User: The target is DNA-packaging protein FI from Escherichia phage lambda: MTKDELIARLRSLGEQLNRDVSLTGTKEELALRVAELKEELDDTDETAGQDTPLSRENVLTGHENEVGSAQPDTVILDTSELVTVVALVKLHTDALHATRDEPVAFVLPGTAFRVSAGVAAEMTERGLARMQ

The starting design is a 69-residue minibinder: MKPKRRIFALTNEELKKKIKIYAKKLKKRIIEEFGGGDSEEVREVFKYIDKKFSKLLKEVEEDEKKEKS

Where do they meet?

Advisor: The binder's two helices lie against the target's helical stretch from K27 to D43 and its loop around F106. The binder's N-terminal loop follows target K90 to D94, making backbone hydrogen bonds. All structures and binding effects here are computed predictions, not experimental findings. Each design is compared with the reference, the best so far, and mutations are always in the binder.

User: Is A9P+R29K+I30V a better binder than the starting design?

Advisor: No, they are predicted to be on par. In the loop, P9 rests against target L128, which alanine only grazes. In helix 1, K29 keeps arginine's salt bridges to target E39 and D42, while the smaller V30 loses target A31 and hardly reaches A35. The start remains the reference.

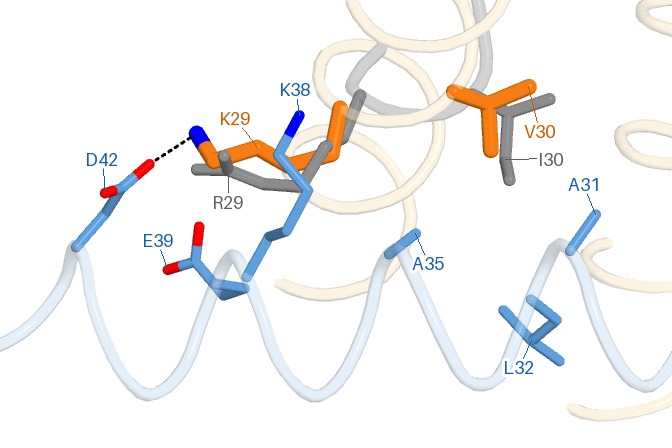
R29K and I30V near target A31, A35, E39 and D42, with old side chains gray, new ones orange and target residues blue. Each close-up shows one of several predicted models, with close polar atoms joined by dashes; the description keeps to bonds found in a majority of the models.

User: What outcome would you anticipate for L15M+R29K?

Advisor: A predicted improvement, making this the reference. In helix 1, M15 keeps leucine's contacts with target K90 and F106 and also reaches L108, while K29 preserves the salt bridges. Flexible methionine may fit this patch better, though neither mutation is tested alone.

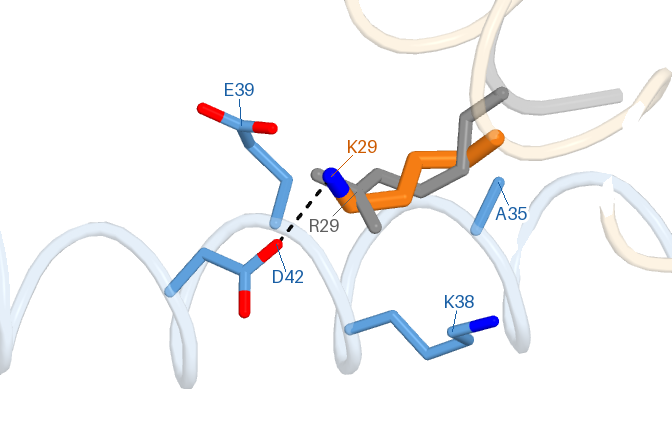
R29K beside target A35, K38, E39 and D42.

User: Should I expect R6K+Y48R to leave binding intact, or change it?

Advisor: Leave it intact, by prediction, so neither is kept. The loop's K6 forms salt bridges with target D43 and D94, where the reference's arginine pairs only with D43. In helix 2, R48 keeps tyrosine's contacts and adds a bridge to target E29. The extra charge pairs bring no net benefit here.

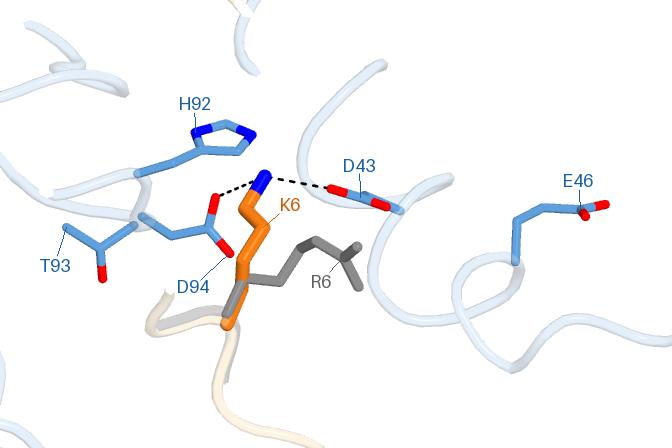
R6K near target D43, H92, T93 and D94.

User: How would binding shift with M1G+F8E?

Advisor: It is not expected to shift, and the reference stands. Binder position 1 has no stable contact either way. E8 replaces the ring's packing against target H92 with a hydrogen bond and keeps the backbone pairing, which may matter more than the side chain.

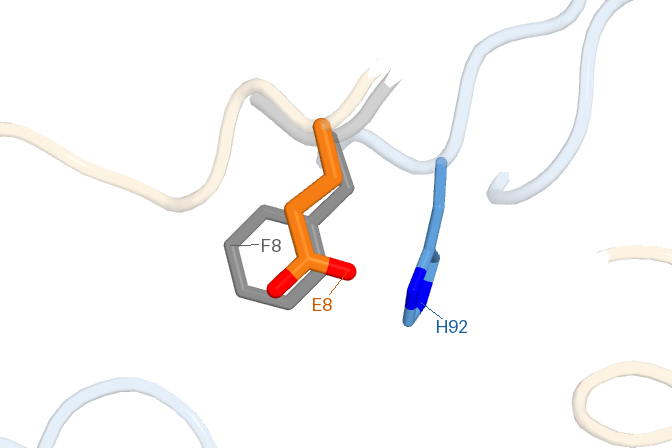
F8E beside target H92.

User: L10N+N12A: gain, loss, or wash?

Advisor: A predicted loss, so both are dropped. The loop's L10 hydrogen-bonds to the backbone of target K90 and touches H92, whereas N10 bonds to target R126. In helix 1, A12 loses asparagine's hydrogen bond to target K90. The binder shifts position, suggesting that these links help hold it in register.

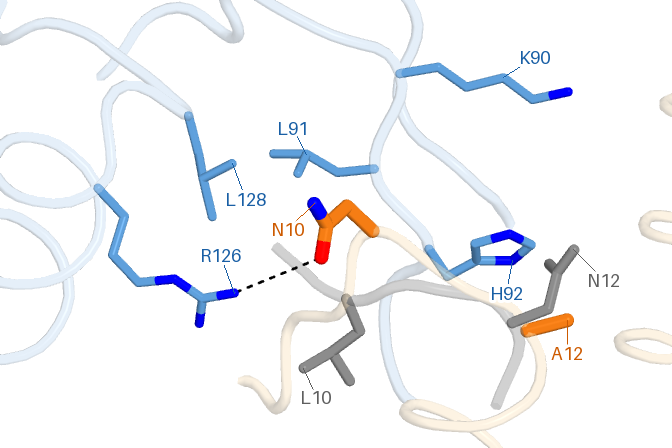
L10N and N12A near target K90, H92 and R126, with the old binder laid onto the new pose.

User: Does R5K+E33Y bind better than the reference?

Advisor: No, the predictions are level, and neither is kept. The loop's K5 touches target V119 as arginine does. In helix 1, Y33 gives up salt bridges to target R9 and K38 and lies against target M1, L6 and R9, perhaps an even trade of charge pairing for packing.

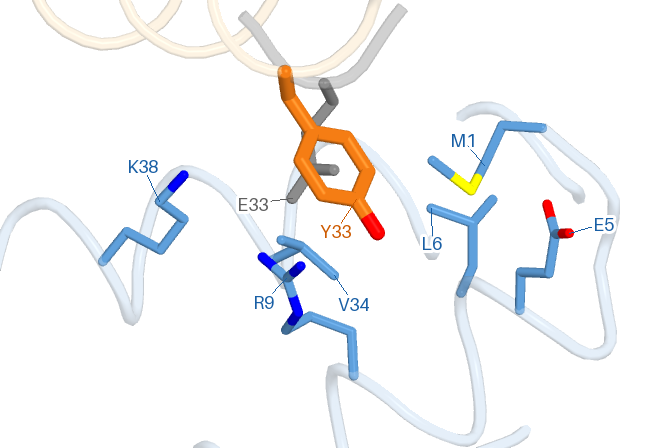
E33Y near target M1, L6, R9 and K38.

User: What would you anticipate from K2W+F34L+V60F?

Advisor: A predicted decline, so the reference stays. W2 reaches target A48 and Q50 to T52, where lysine has no lasting contact. F60 in helix 2 meets target K90, F106 and L108, a patch valine only skims. L34 in helix 1 loses target A31. These contacts don't identify the cause.

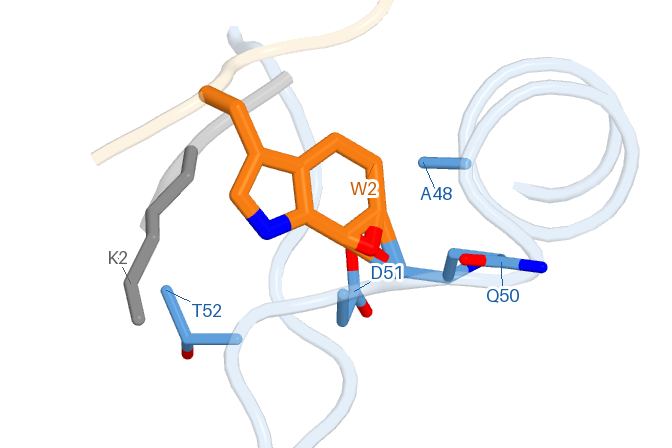
K2W near target A48, Q50, D51 and T52, with the old binder laid onto the new pose.

User: Would R6Y+K18M+K55D leave binding intact, or change it?

Advisor: Change it for the worse, in the prediction, so none is kept. Y6 hydrogen-bonds to target D94 but loses the salt bridge to D43. M18 in helix 1 adds target L60 and H92 to its F106 contact, and position 55 in helix 2 stays off the interface. Each mutation removes a positive charge, which may be costly against this acidic target.

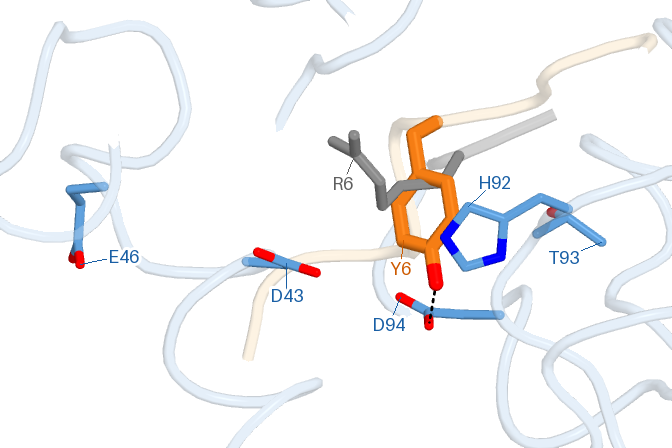
R6Y near target D43, H92, T93 and D94.

User: How would binding shift with I7L?

Advisor: Probably not at all, according to the prediction, so isoleucine stays. Leucine keeps target M123 and exchanges V119 and E122 for L128. This loop position appears to accept either hydrophobic shape.

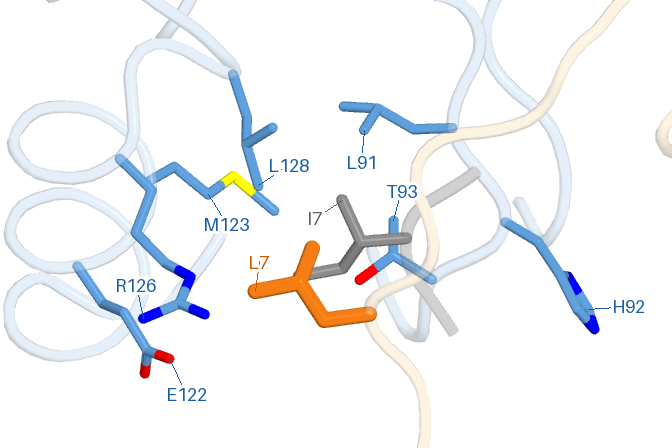
I7L near target E122, M123 and L128.

User: Is M1N+F34L+E41F a gain, a loss, or a wash?

Advisor: A computed wash, leaving the reference unchanged. N1 finds no stable partner, and L34 again loses target A31. In helix 2, F41 trades a salt bridge to target K27 and a hydrogen bond to target M1 for packing against target K27, E28 and A31, possibly covering what L34 vacates.

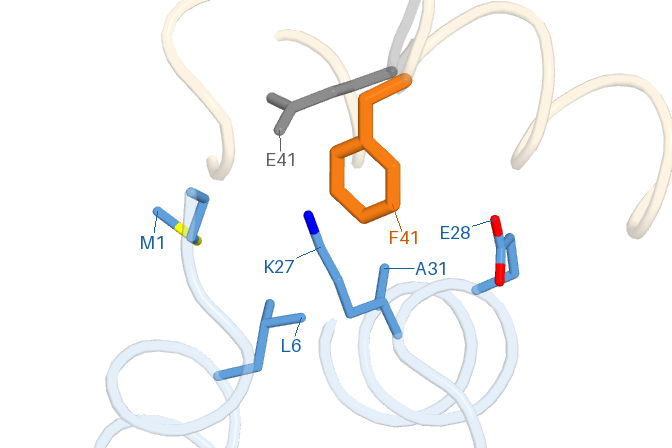
E41F near target M1, K27, E28 and A31.

User: Is the R6N+F8T version a better binder?

Advisor: No, it is modelled as on par and is not kept. N6 loses the salt bridge to target D43 and only brushes H92 and T93. T8 loses the ring's packing but retains the backbone bond to target H92. The contacts don't explain why these losses are tolerated.

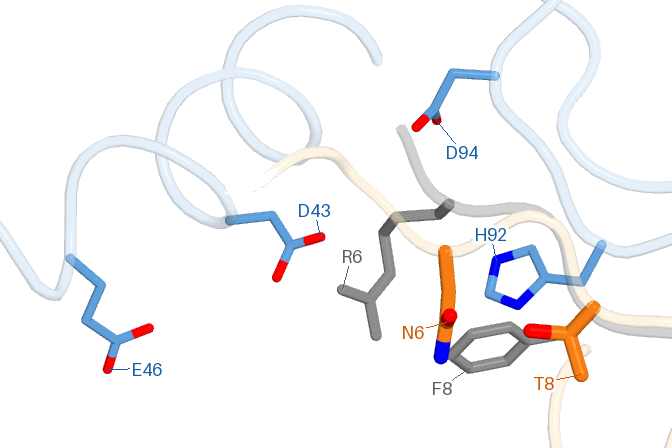
R6N and F8T near target D43, H92 and D94.

User: What do you anticipate for M1S+R6K+A9P?

Advisor: An improvement in predicted binding, and a new reference. S1 stays free, K6 pairs with target D94 as well as D43, and P9 settles against target L128. R6K and A9P each appear in an earlier neutral design, so the combination may matter, perhaps because proline stiffens the loop carrying the lysine.

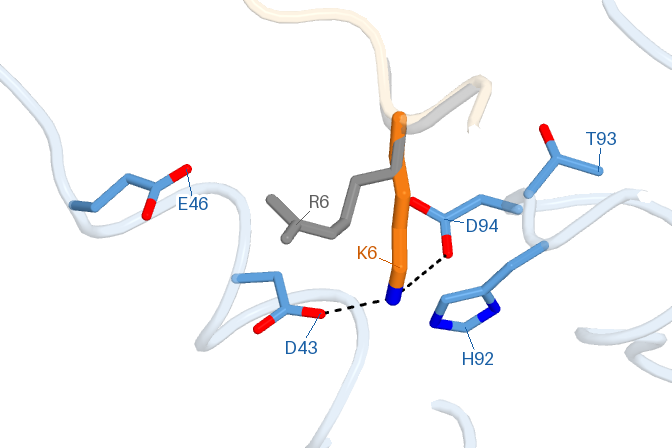
R6K beside target D43, H92, T93 and D94.

User: Should K6R+Y48K leave binding intact, or change it?

Advisor: It is expected to change for the worse, so the reference holds. R6 loses the bridge to target D94, and K48 loses tyrosine's contact with target L32. This fits a preference for lysine at binder position 6, but either mutation could contribute.

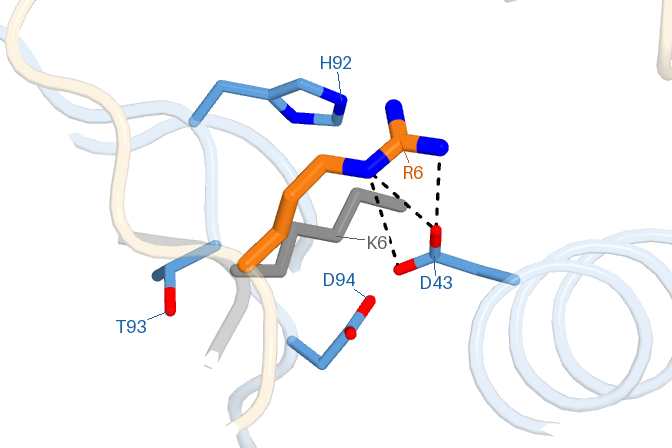
K6R near target D43, H92, T93 and D94.

User: How would binding shift with K20R+E33L+Y48L?

Advisor: It is predicted to strengthen, and all three carry forward. Position 20 in helix 1 has no stable contact either way. L33 gives up glutamate's salt bridges, keeps touching target M1, R9 and V34, and adds A31. L48 meets target E28, E29 and L32 as tyrosine does. Leucine plausibly suits the largely nonpolar patch facing position 33, though its effect is not isolated.

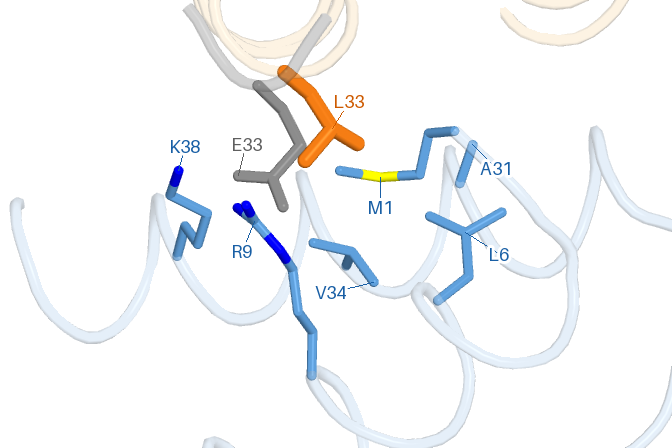
E33L near target M1, R9, A31, V34 and K38.

User: D63L: gain, loss, or wash?

Advisor: A predicted gain, and it becomes the reference. In helix 2, aspartate's salt bridge to target K90 gives way to leucine lying against target K90 and P109. Covering lysine's hydrocarbon stem and the proline ring may be worth more than a charge pair that competes with water.

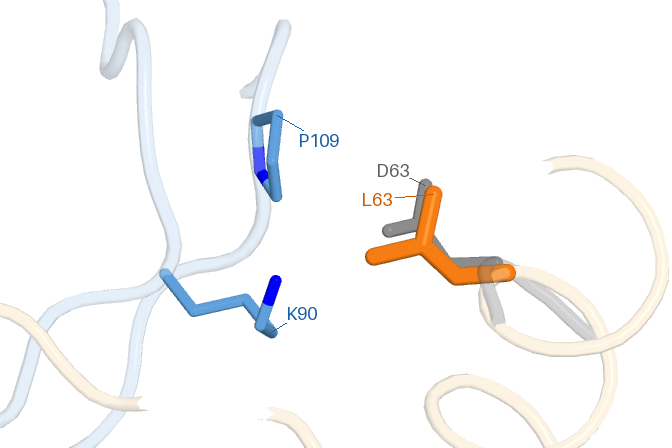
D63L beside target K90 and P109.

User: Does K6N make a better binder than the reference?

Advisor: No, it is predicted to be far poorer, so lysine stays. N6 hydrogen-bonds to target H92 but loses the bridges to target D43 and D94 and the backbone bond to T93. Asparagine is tolerated in the earlier R6N+F8T design, so its cost seems to depend on the surrounding sequence.

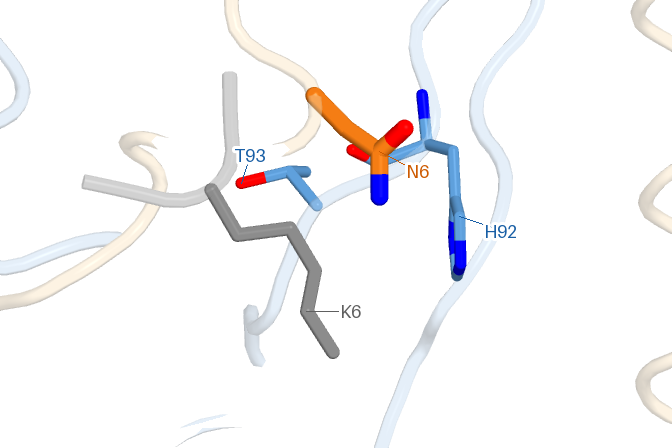
K6N near target H92 and T93, with the old binder laid onto the new pose.

User: What would you anticipate for I7N+E41D?

Advisor: A large predicted decline, and the reference stands. N7 loses isoleucine's contacts with target V119 and E122 and hydrogen-bonds to target H92, T93 and R126, while binder K6 loses its backbone bond to target T93. The shorter D41 still pairs with target K27. The contacts don't show which mutation is responsible.

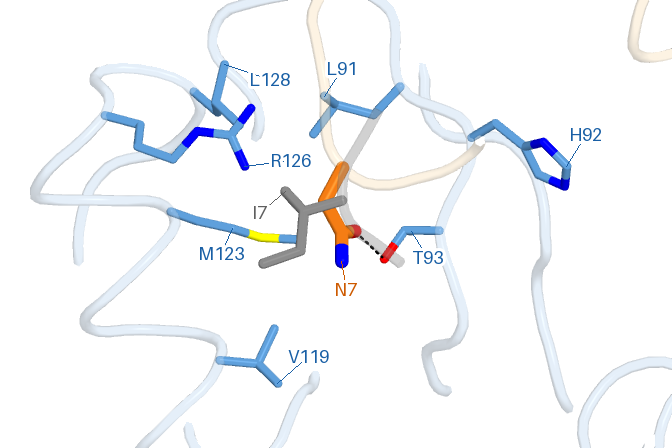
I7N near target H92, T93, M123 and R126.

User: Would Y22W leave binding intact, or change it?

Advisor: Change it, much for the worse in the prediction, so tyrosine stays. In helix 1, W22 keeps target E39, A105 and F106 and adds E40 and H92, but binder K6 loses its bridge to target D43. The bulkier ring may disturb the neighboring binder loop.

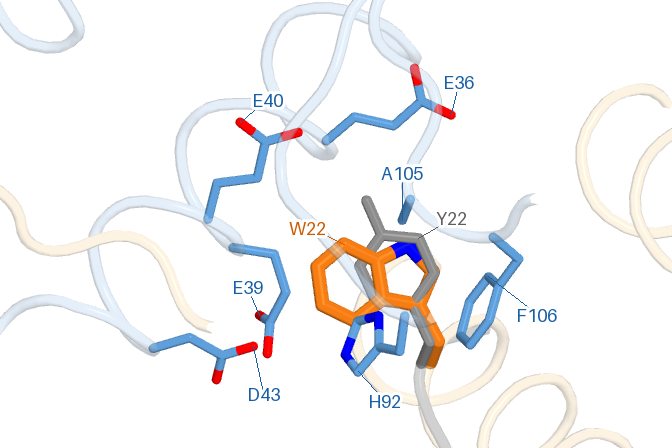
Y22W near target E39, E40, H92, A105 and F106.

User: How would binding shift with I7N+F8E?

Advisor: It is expected to strengthen slightly, making this the reference. N7 trades hydrophobic packing for hydrogen bonds to target T93 and R126 and takes over position 8's backbone pairing with target H92. E8 leaves that histidine for a salt bridge to target R126. Since I7N fares badly alongside E41D, E8 may support the rearranged loop, or D41 may be the liability there.

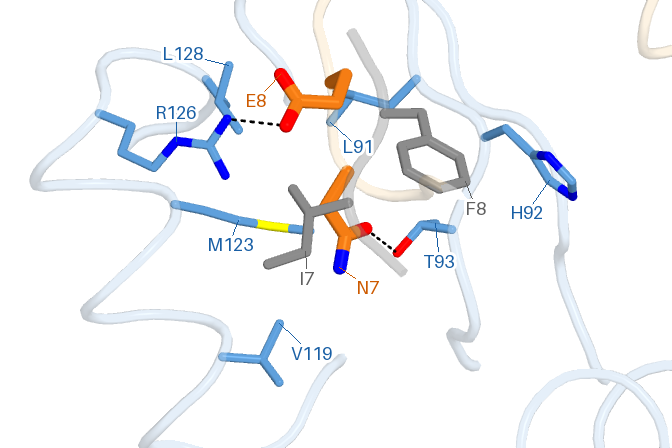
I7N and F8E near target H92, T93 and R126.

User: Which design is best overall?

Advisor: The one that adds I7N+F8E, predicted to bind far better than the start, with a confidently modelled interface: SKPKRKNEPLTNEEMKKKIRIYAKKLKKKIIELFGGGDSEEVREVFKLIDKKFSKLLKEVEELEKKEKS

It carries M1S+R6K+I7N+F8E+A9P+L15M+K20R+R29K+E33L+Y48L+D63L.

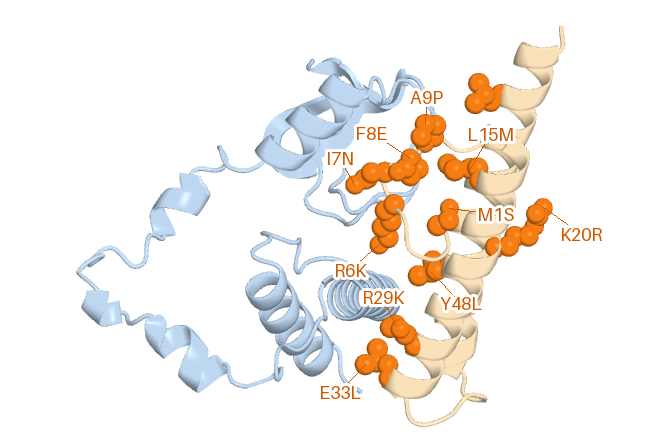
The final complex, with the target pale blue, the binder pale orange and side chains that differ from the start as orange spheres.

User: What does this target want from a binder?

Advisor: The predictions favor a loop that pairs its backbone with target K90 and H92. In the best design, binder K6 bridges target D43 and D94, binder P9 meets target L128, and the binder's N7 and E8 together add a small benefit near target R126.

On the helices, they favor nonpolar side chains of moderate size: methionine at 15 against target F106, leucine at 33 by target A31 and V34, and leucine at 63 against target K90 and P109. Only the last is a gain shown in isolation. Binder Y22 stays against target F106, and a positive residue at 29 pairs with target E39 and D42.

They disfavor tryptophan at 22, asparagine in place of K6, replacing binder L10 and N12 together, I7N combined with E41D, and possibly removing several positive charges at once. Extra contacts alone, whether from larger rings or new salt bridges, do not reliably improve predicted binding.